# Fitting a nanobody to a YwqK family antitoxin

An aspartate in an acidic loop is the landmark of this site on the YwqK family antitoxin, a toxin-antitoxin system protein from a Marinimicrobia bacterium. The binder is a nanobody of 122 residues. All structures and binding effects described here are predicted by computation, and none is measured.

Target sequence: MTQKNFNLKKLTKPILVLTTLAFILGLNRSEKKIIDIDDPGLVYQTGKLIYEGEMFTGVVTAYYEETSSTVRSRVIYSNGRRHGLSKTWYRNGELETIRRYEHGKKSGVHYGWWPNRERKFEYPFRNSRYHGLVREWHKNGQLFIRKNYNHGLESGHQESWMINSDLRYKYQAIDGKQYGYIGTKTCIRPQ

Starting nanobody: QVQLQESGGGLVQAGGSLRLSCAASGRTEFVKYEGWFRQAPGKEREFVAAVRLSNNETYNADSVKGRFTISRDNAKNTVSLQMNSLKPEDTAVYYCAARRVFRGDGLIEVYWGQGTQVTVSS

Predicted complex (target, then binder):
């Protein structure tokens, strides 16, 4: 691309320069189809999102109201299955969740926040099962749950606390058996 | 939770007409769209027509625009598809659909009828 295709004064503007540089470097991504979740042509069939008779690839956006520009969620699909990031926001525009999918299965670490921006959860997934360190926090930012999972099963140290930081339980899970202070157990709710 | 029962399919000559009907029952208060999809052998289901229940707006796929008319009888809780000027390409199993849209994580829930065969002979 040459400078003679653009107004020289406007070529010094950061926005125009960044756009042009992205094209030159090949960083421009293929255009993605963006569809409102309310589009009547969207349908699930056998676990796949179909649009215009084909498995959908692109972005589905949901809004809080039918006539609002206030985004509720943005979900990425590839070949009819969730693939990539899925984000949700509170009504005030604060980030609520970031989730990741690969070929329709939960993968990577999923994040959630309270409305006050404090961390709410971190859920590591592999193939839609917990794998690694699961954490949840109380609204005040103190830890609620710290649990270890191996492919969907509790494995290793498991701890939980009241909102006042009093211990709820502390045990070790080995081969499906629990050793330690079991107290009041709390199931981890997938998000 | 939503049950859908189709009627009106059959064999018809090209250029002819058919009227499909679909009766909905069960927990229908959260349904946003009712409509029709079709599936020809070897193809995915494709959108044909829908009506938005809140305001009775109708939507048609380009392939059937001007030939098919969707309508809804709110008192009978039925949706109908009037199919005129039928072509052999319209041959498919036609499915009634009721669609809910869940906010939050972007879920779409669809209830399907069992389908009714429409065959258009040349």
């Amino acid at each position: 691309m040459t400078q003679k295709n653009f107004n020289l004064k406007k070529l010094t503007k950061p926005i125009l320069v960044l756009t042009t540089l992205a094209f030159i470097l090949g960083l421009n991504r293929s255009e993605k189809k963006i569809i409102d979740i309310d589009d009547p042509g969207l349908v699930y069939q056998t676990g796949k999102l179909i649009y215009e008779g084909e498995m959908f690839t692109g972005v589905v956006t949901a809004y809080y109201e039918e006539t609002s520009s206030t985004v509720r969620s943005r979900v990425i699909y590839s070949n009819g299955r969730r693939h990539g990031l899925s984000k949700t926001w509170y009504r005030n525009g604060e980030l609520e969740t970031i989730r990741r999918y690969e070929h329709g299965k939960k993968s990577g670490v999923h994040y959630g926040w309270w409305p006050n921006r404090e961390r709410k959860f971190e859920y590591p997934f592999r193939n839609s099962r917990y794998h690694g360190l699961v954490r949840e926090w109380h609204k005040n930012g103190q830890l609620f749950i710290r649990k270890n999972y191996n492919h969907g099963l509790e494995s290793g140290h498991q701890e939980s606390w009241m909102i006042n930081s009093d211990l709820r339980y502390k045990y070790q899970a080995i081969d499906g058996k629990q050793y330690g202070y079991i107290g009041t157990k709390t199931c981890i709710r997938p998000q | 939770q939503v049950q859908l029962q189709e009627s009106g399919g059959g064999l018809v000559q090209a250029g002819g007409s058919l009227r499909l009907s679909c009766a909905a029952s069960g927990r229908t208060e959260f349904v946003k769209y009712e409509g029709w999809f079709r599936q020809a052998p070897g193809k995915e289901r494709e959108f044909v027509a829908a009506v938005r229940l809140s305001n009775n707006e109708t939507y048609n796929a380009d392939s059937v625009k001007g030939r098919f008319t969707i309508s809804r009888d709110n008192a009978k809780n039925t949706v109908s598809l009037q199919m005129n000027s039928l072509k052999p390409e319209d041959t498919a199993v036609y499915y009634c659909a009721a669609r809910r849209v869940f906010r939050g994580d972007g879920l779409i829930e669809v209830y399907w009828g069992q389908g009714t065969q429409v065959t258009v002979s040349s």

Residues are numbered sequentially along each chain, without an antibody numbering scheme. The landmark is target Asp38, in the loop running from Ile37 to Gly41. The nanobody's three binding loops, CDR1 to CDR3, gather around it and nearby Glu66, while framework residues cover the strand carrying target Val43. Each mutant is made from the incumbent, the best design so far, and compared with it.

## 1. G104D

On this prediction, G104D in CDR3 would make binding weaker. The binder's Gly104 only grazes target Arg72, Ser73 and Thr88. An aspartate might pair with the arginine, but the mutant cannot be placed reliably on the target, so no contacts explain the loss. The swap is dropped.

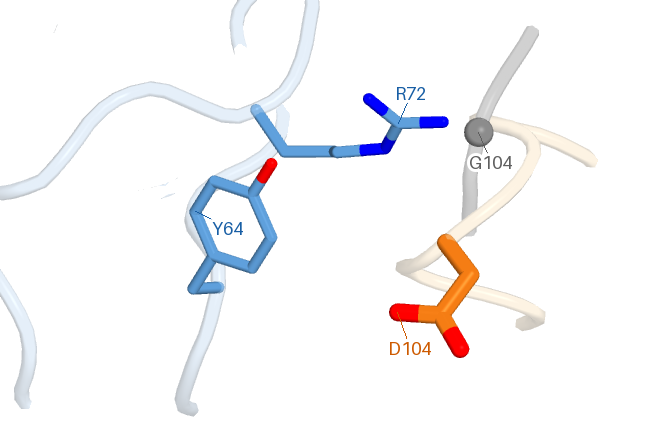
G104D near target Tyr64 and Arg72, with the old side chain in gray, the new one in orange and target residues in blue. These views use one predicted model apiece and draw its polar contacts as dashes; only those that persist from model to model count as bonds in the text.

## 2. V101S

With V101S in CDR3, predicted binding is essentially unaffected. Neither valine nor serine keeps a steady hold on the target, which may be why the added hydroxyl matters little. Elsewhere, the binder's Lys32 stops resting against target Glu66. The incumbent stays.

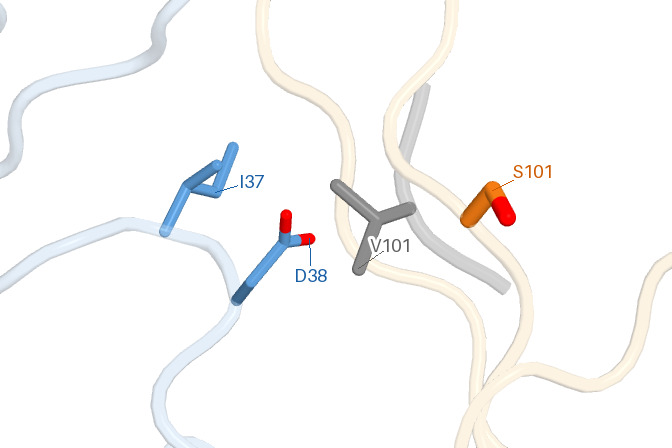
V101S beside target Ile37 and Asp38.

## 3. R99I

Set against the incumbent, the R99I mutant is predicted to bind more weakly. Arg99, in CDR3, hydrogen-bonds to the backbone of target Ile37, Asp38 and Asp39. Isoleucine has no side-chain donor to offer those backbone carbonyls, a likely reason why the mutant finds no dependable binding position. Arginine stays.

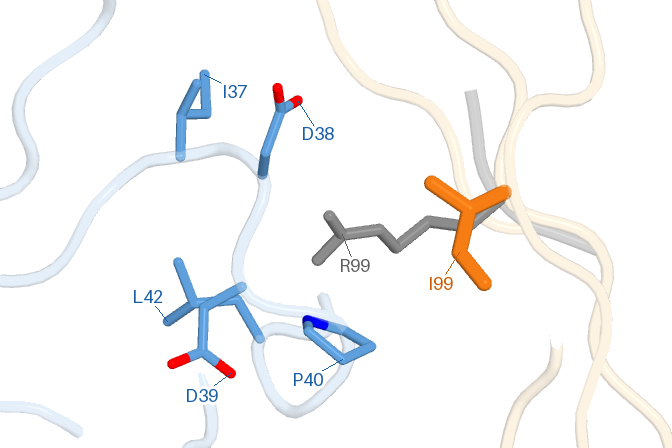
R99I laid onto the earlier design's pose, with target Ile37, Asp38, Asp39, Pro40 and Leu42.

## 4. Y33F

Y33F in CDR1 is likely a setback for predicted binding. The binder's Tyr33 lies against target Asp38 and Pro40 and hydrogen-bonds to the Asp38 backbone. Phenylalanine keeps the ring without the hydroxyl, and the modelled complex becomes uncertain. A bulky, wholly nonpolar group may sit poorly against this acidic loop, and the swap is discarded.

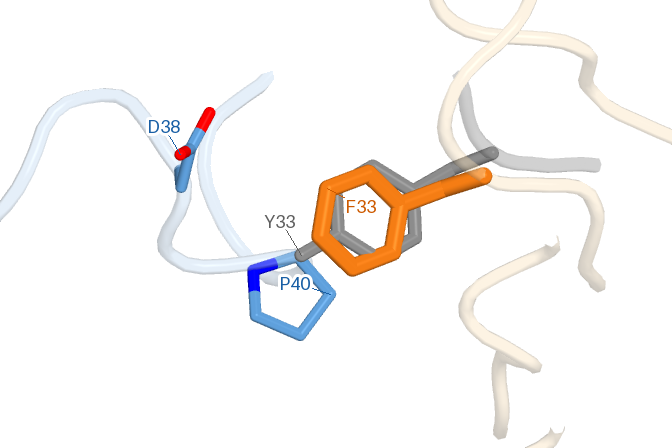
Y33F beside target Asp38 and Pro40.

## 5. R52F

The model indicates that R52F in CDR2 would weaken binding. The binder's Arg52 forms a salt bridge with target Glu66, which a neutral ring cannot reproduce. The mutant has no trustworthy placement, so blaming the lost charge pair is an inference. The incumbent is retained.

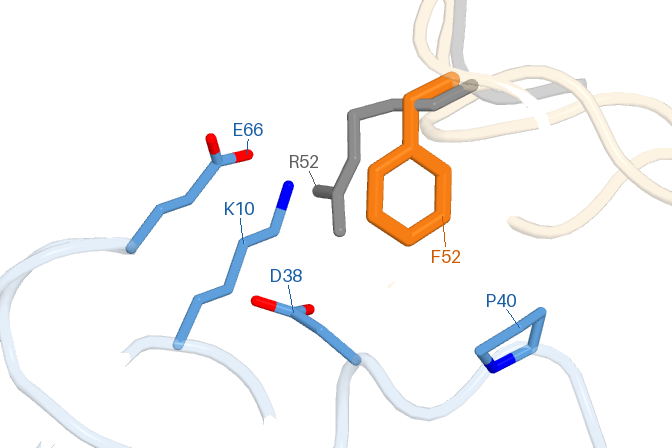
R52F with target Lys10, Asp38, Pro40 and Glu66.

## 6. R99F

With R99F, predicted binding suffers. Phenylalanine is larger than isoleucine but just as unable to replace the arginine's hydrogen bonds to the target loop, and again no convincing complex emerges. Bulk seems to be no substitute for donors, so Arg99 remains.

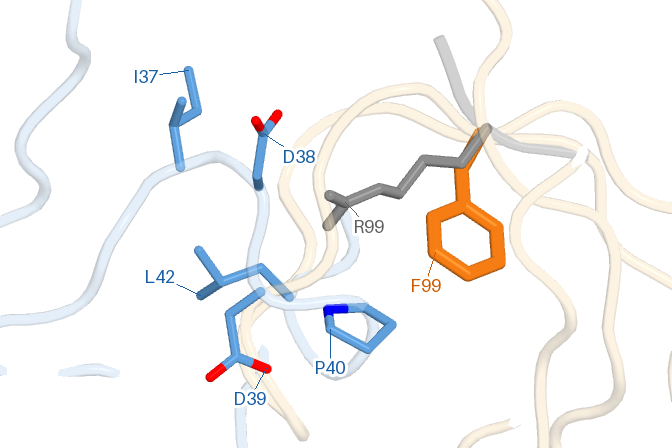
R99F laid onto the earlier design's pose, with target Ile37, Asp38, Asp39, Pro40 and Leu42.

## 7. D105Q

The D105Q mutant and the incumbent are predicted to bind about equally. Asp105, in CDR3, brushes target Val75 and Arg82, while glutamine brushes only Arg82. Such slight contact suggests that the charge contributes little here. At target Asp38, the binder's Arg103 gains a salt bridge as its Lys32 loses close packing. The swap is not kept.

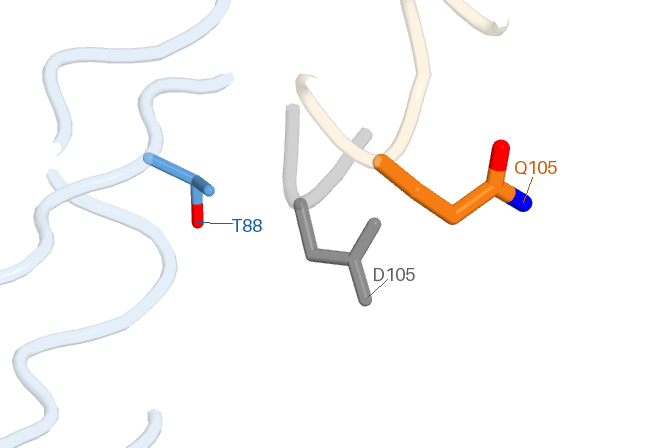
D105Q near target Thr88.

## 8. R99D

R99D is expected to be a setback. Aspartate removes the donors that bond to the target backbone and brings negative charge toward target Asp38 and Asp39. Both effects plausibly hurt, though the mutant's position is too uncertain to separate them. The incumbent stands.

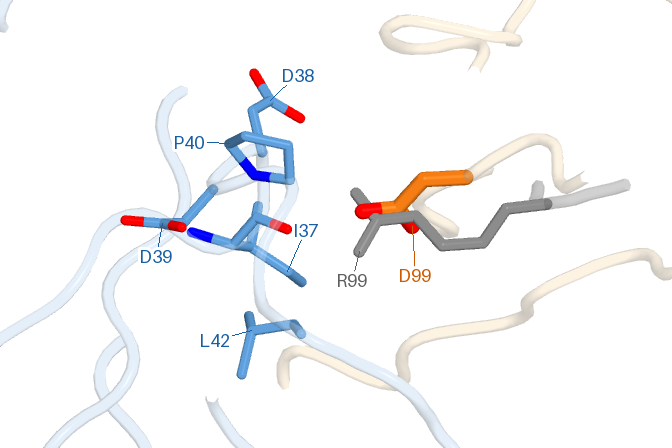
R99D with target Ile37, Asp38, Asp39, Pro40 and Leu42.

## 9. Y33N

On this prediction, Y33N would make binding far stronger. Asparagine keeps the tyrosine's contact with target Pro40 but gives up its packing and hydrogen bond at Asp38. The gains appear among its neighbors: the binder's Ala50 and Arg99 now lie against Pro40, and its Ser54 hydrogen-bonds to target Glu66.

A smaller side chain may let the surrounding loops settle closer while, unlike phenylalanine, keeping the position polar. This mutant becomes the incumbent.

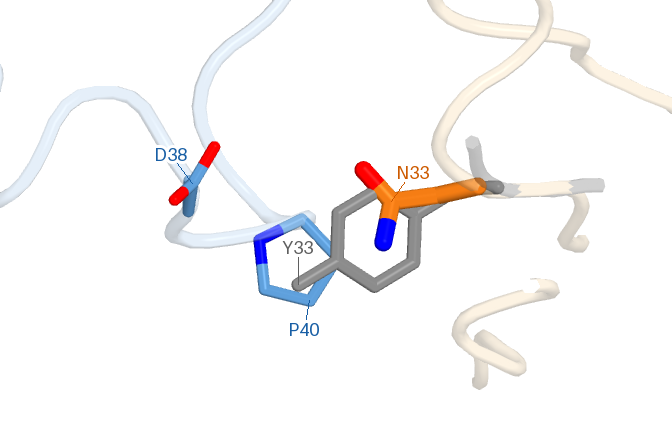
Y33N beside target Asp38 and Pro40.

## 10. S54P

With S54P in CDR2, modelled binding suffers. Proline cannot donate the hydrogen bond that serine makes to target Glu66, and it has no lasting target contact of its own. A backbone hydrogen bond from the binder's Gly106 to target Arg82 also disappears. The missing donor and proline's rigidity could both contribute, and serine stays.

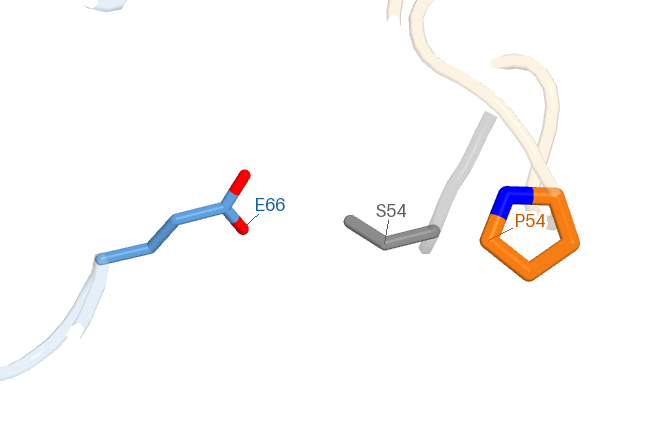
S54P near target Glu66.

## 11. V101S

Against the incumbent carrying Asn33, the V101S mutant is predicted to bind more tightly. The binder's Val101 now rests against target Ile37, and serine preserves that contact while adding a hydrogen bond to target Asp38. The binder's Asn33 also gains a bond to the Asp38 backbone. In the framework, Arg45 trades packing for a backbone hydrogen bond with target Gln45, and Phe47 shifts from target Pro40 and Gly41 to Val43.

The same swap was neutral earlier, probably because a hydroxyl helps only once it is within reach of a partner. This time it is carried forward.

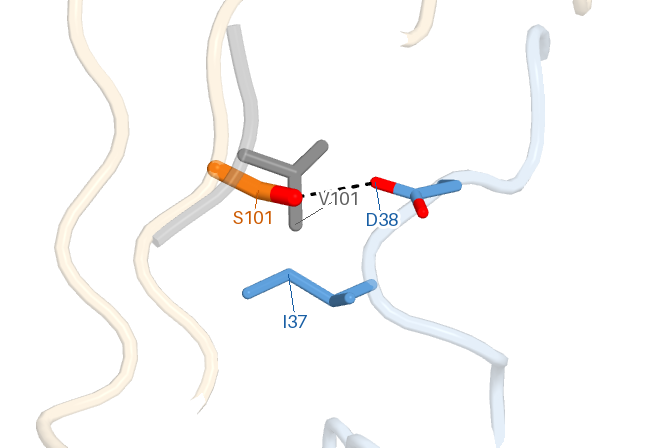
V101S in the Asn33 background, beside target Ile37 and Asp38.

## 12. K32R

K32R in CDR1 is likely an improvement in predicted binding. In the incumbent, Lys32 lies against target Asp38 but no longer forms a salt bridge. Arginine keeps the contact and makes that bridge, perhaps because its longer, flat guanidinium end meets the carboxylate more easily. The mutant takes over as incumbent.

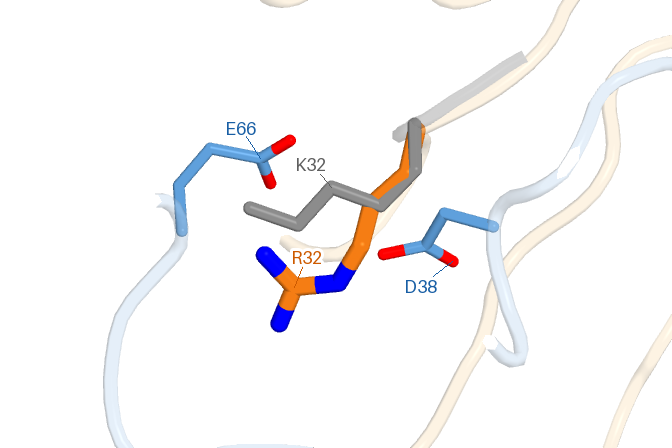
K32R with target Asp38 and Glu66.

## 13. R103Y

By the prediction, R103Y in CDR3 would leave binding much the same. The binder's Arg103 forms salt bridges with target Asp38 and Glu66, touches Ala62 and hydrogen-bonds to the Tyr63 backbone. Tyrosine gives up the bridges and the Tyr63 bond, but spreads over target Ile37, Asp38, Ala62 and Arg72 and hydrogen-bonds to Asp38. Both residues bond through their own backbone to target Ser73.

The binder's Arg32 also loses its salt bridge. Broader packing appears to balance the lost charge pairs, and the incumbent stays.

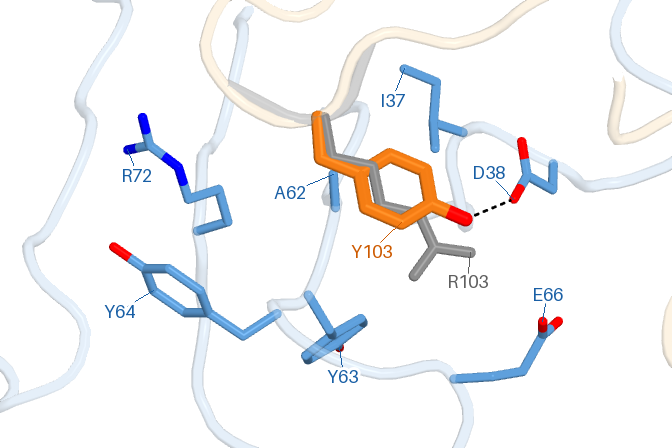
R103Y among target Ile37, Asp38, Ala62, Tyr63, Tyr64, Glu66 and Arg72.

## 14. R99K, G104D and D105E

With R99K, G104D and D105E together in CDR3, predicted binding suffers. Lys99 retains the arginine's current hydrogen bonds, to the backbone of target Ile37, Asp39 and Leu42, but loses its packing against Leu42. The binder's Asp104 only skims target Arg72 and Thr88, and its Glu105 keeps the aspartate's backbone bond to target Arg82.

Elsewhere, the binder's Arg32 loses its bridge to target Asp38, and its Ser54 loses packing against target Glu66. The new acids seem to gain nothing to offset these losses. No single swap can be blamed, and the set is dropped.

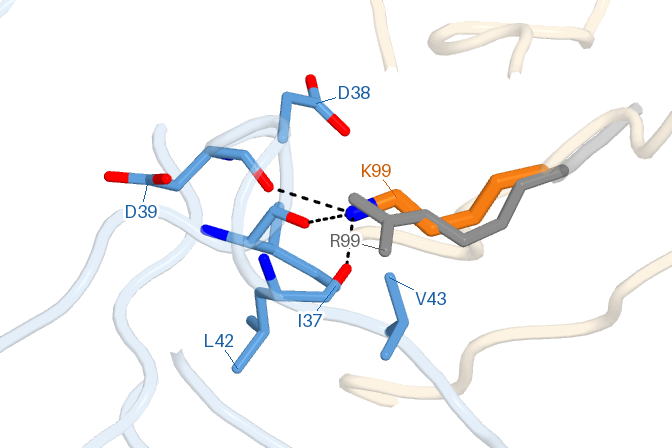
R99K with target Ile37, Asp38, Asp39, Leu42 and Val43.

## 15. R103Y, G104D and D105E

Compared with the incumbent, the mutant combining R103Y, G104D and D105E is predicted to bind more tightly. Tyr103 makes the same contacts as it did alone. The binder's Asp104 now forms a salt bridge with target Arg72 and rests against Thr88, though it lies near the like charge of target Glu96. Glu105 keeps the backbone bond to target Arg82.

Further along CDR3, Gly106 gains a backbone hydrogen bond to target Tyr77, and Leu107 settles against target Arg82. The binder gives up the Arg32 salt bridge and the packing of Phe37 and Arg99 against target Gln45 and Leu42, respectively.

Tyrosine may help position the aspartate, since both touch target Arg72, but the credit belongs to the combination. All three swaps are kept.

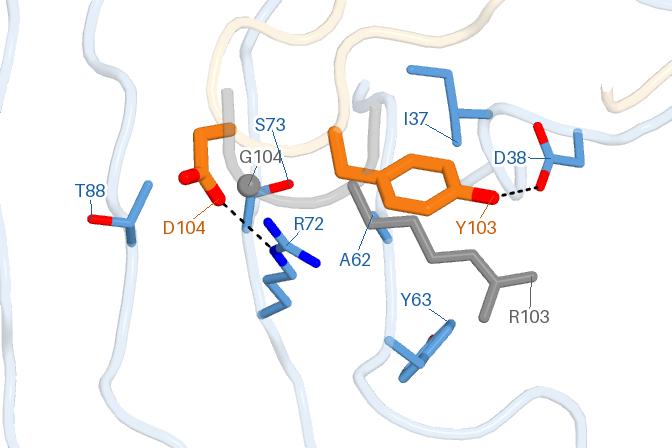
R103Y and G104D with target Ile37, Asp38, Ala62, Tyr63, Arg72, Ser73 and Thr88.

## The resulting design

The best design overall carries K32R, Y33N, V101S, R103Y, G104D and D105E. It is predicted to bind far better than the starting nanobody, with a confidently modelled interface.

Final nanobody: QVQLQESGGGLVQAGGSLRLSCAASGRTEFVRNEGWFRQAPGKEREFVAAVRLSNNETYNADSVKGRFTISRDNAKNTVSLQMNSLKPEDTAVYYCAARRSFYDEGLIEVYWGQGTQVTVSS

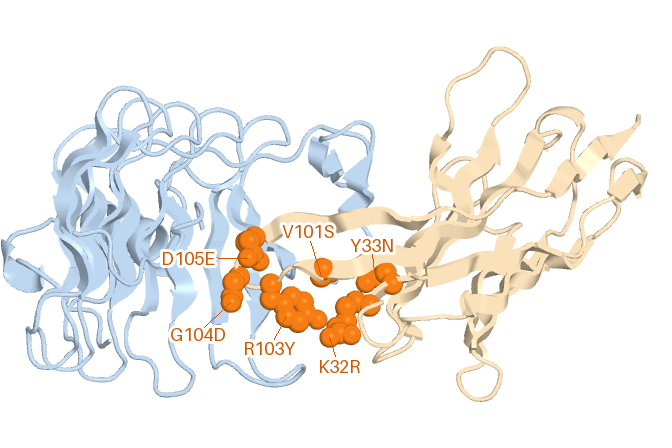
The whole final complex, with the target in pale blue, the binder in pale orange and the side chains that differ from the start as orange spheres.

## What this target wants

The predictions favor surrounding the target's acidic loop with hydrogen-bond donors and positive charge. On the binder, that means arginine at 99 for the loop's backbone, arginine at 32 beside target Asp38, and small polar residues at 33 and 101, with Ser101 helping once Asn33 is present. In CDR2, they favor Arg52, which ends up bridging target Asp36 and Glu66, and Ser54 as a donor to Glu66.

Toward target Arg72 and Arg82, the predictions favor the binder's Tyr103, Asp104 and Glu105 as a set. The binder's Phe37, Phe47, Ile108 and Val110 supply nonpolar cover for target Val43 and Tyr44, although no mutant tests them.

The modelled results argue against nonpolar or acidic residues at binder position 99, phenylalanine at 33 or 52, and proline at 54. They also warn against Asp104 without suitable neighbors, since it appears in an improved design only alongside Tyr103 and Glu105, with Arg99 intact.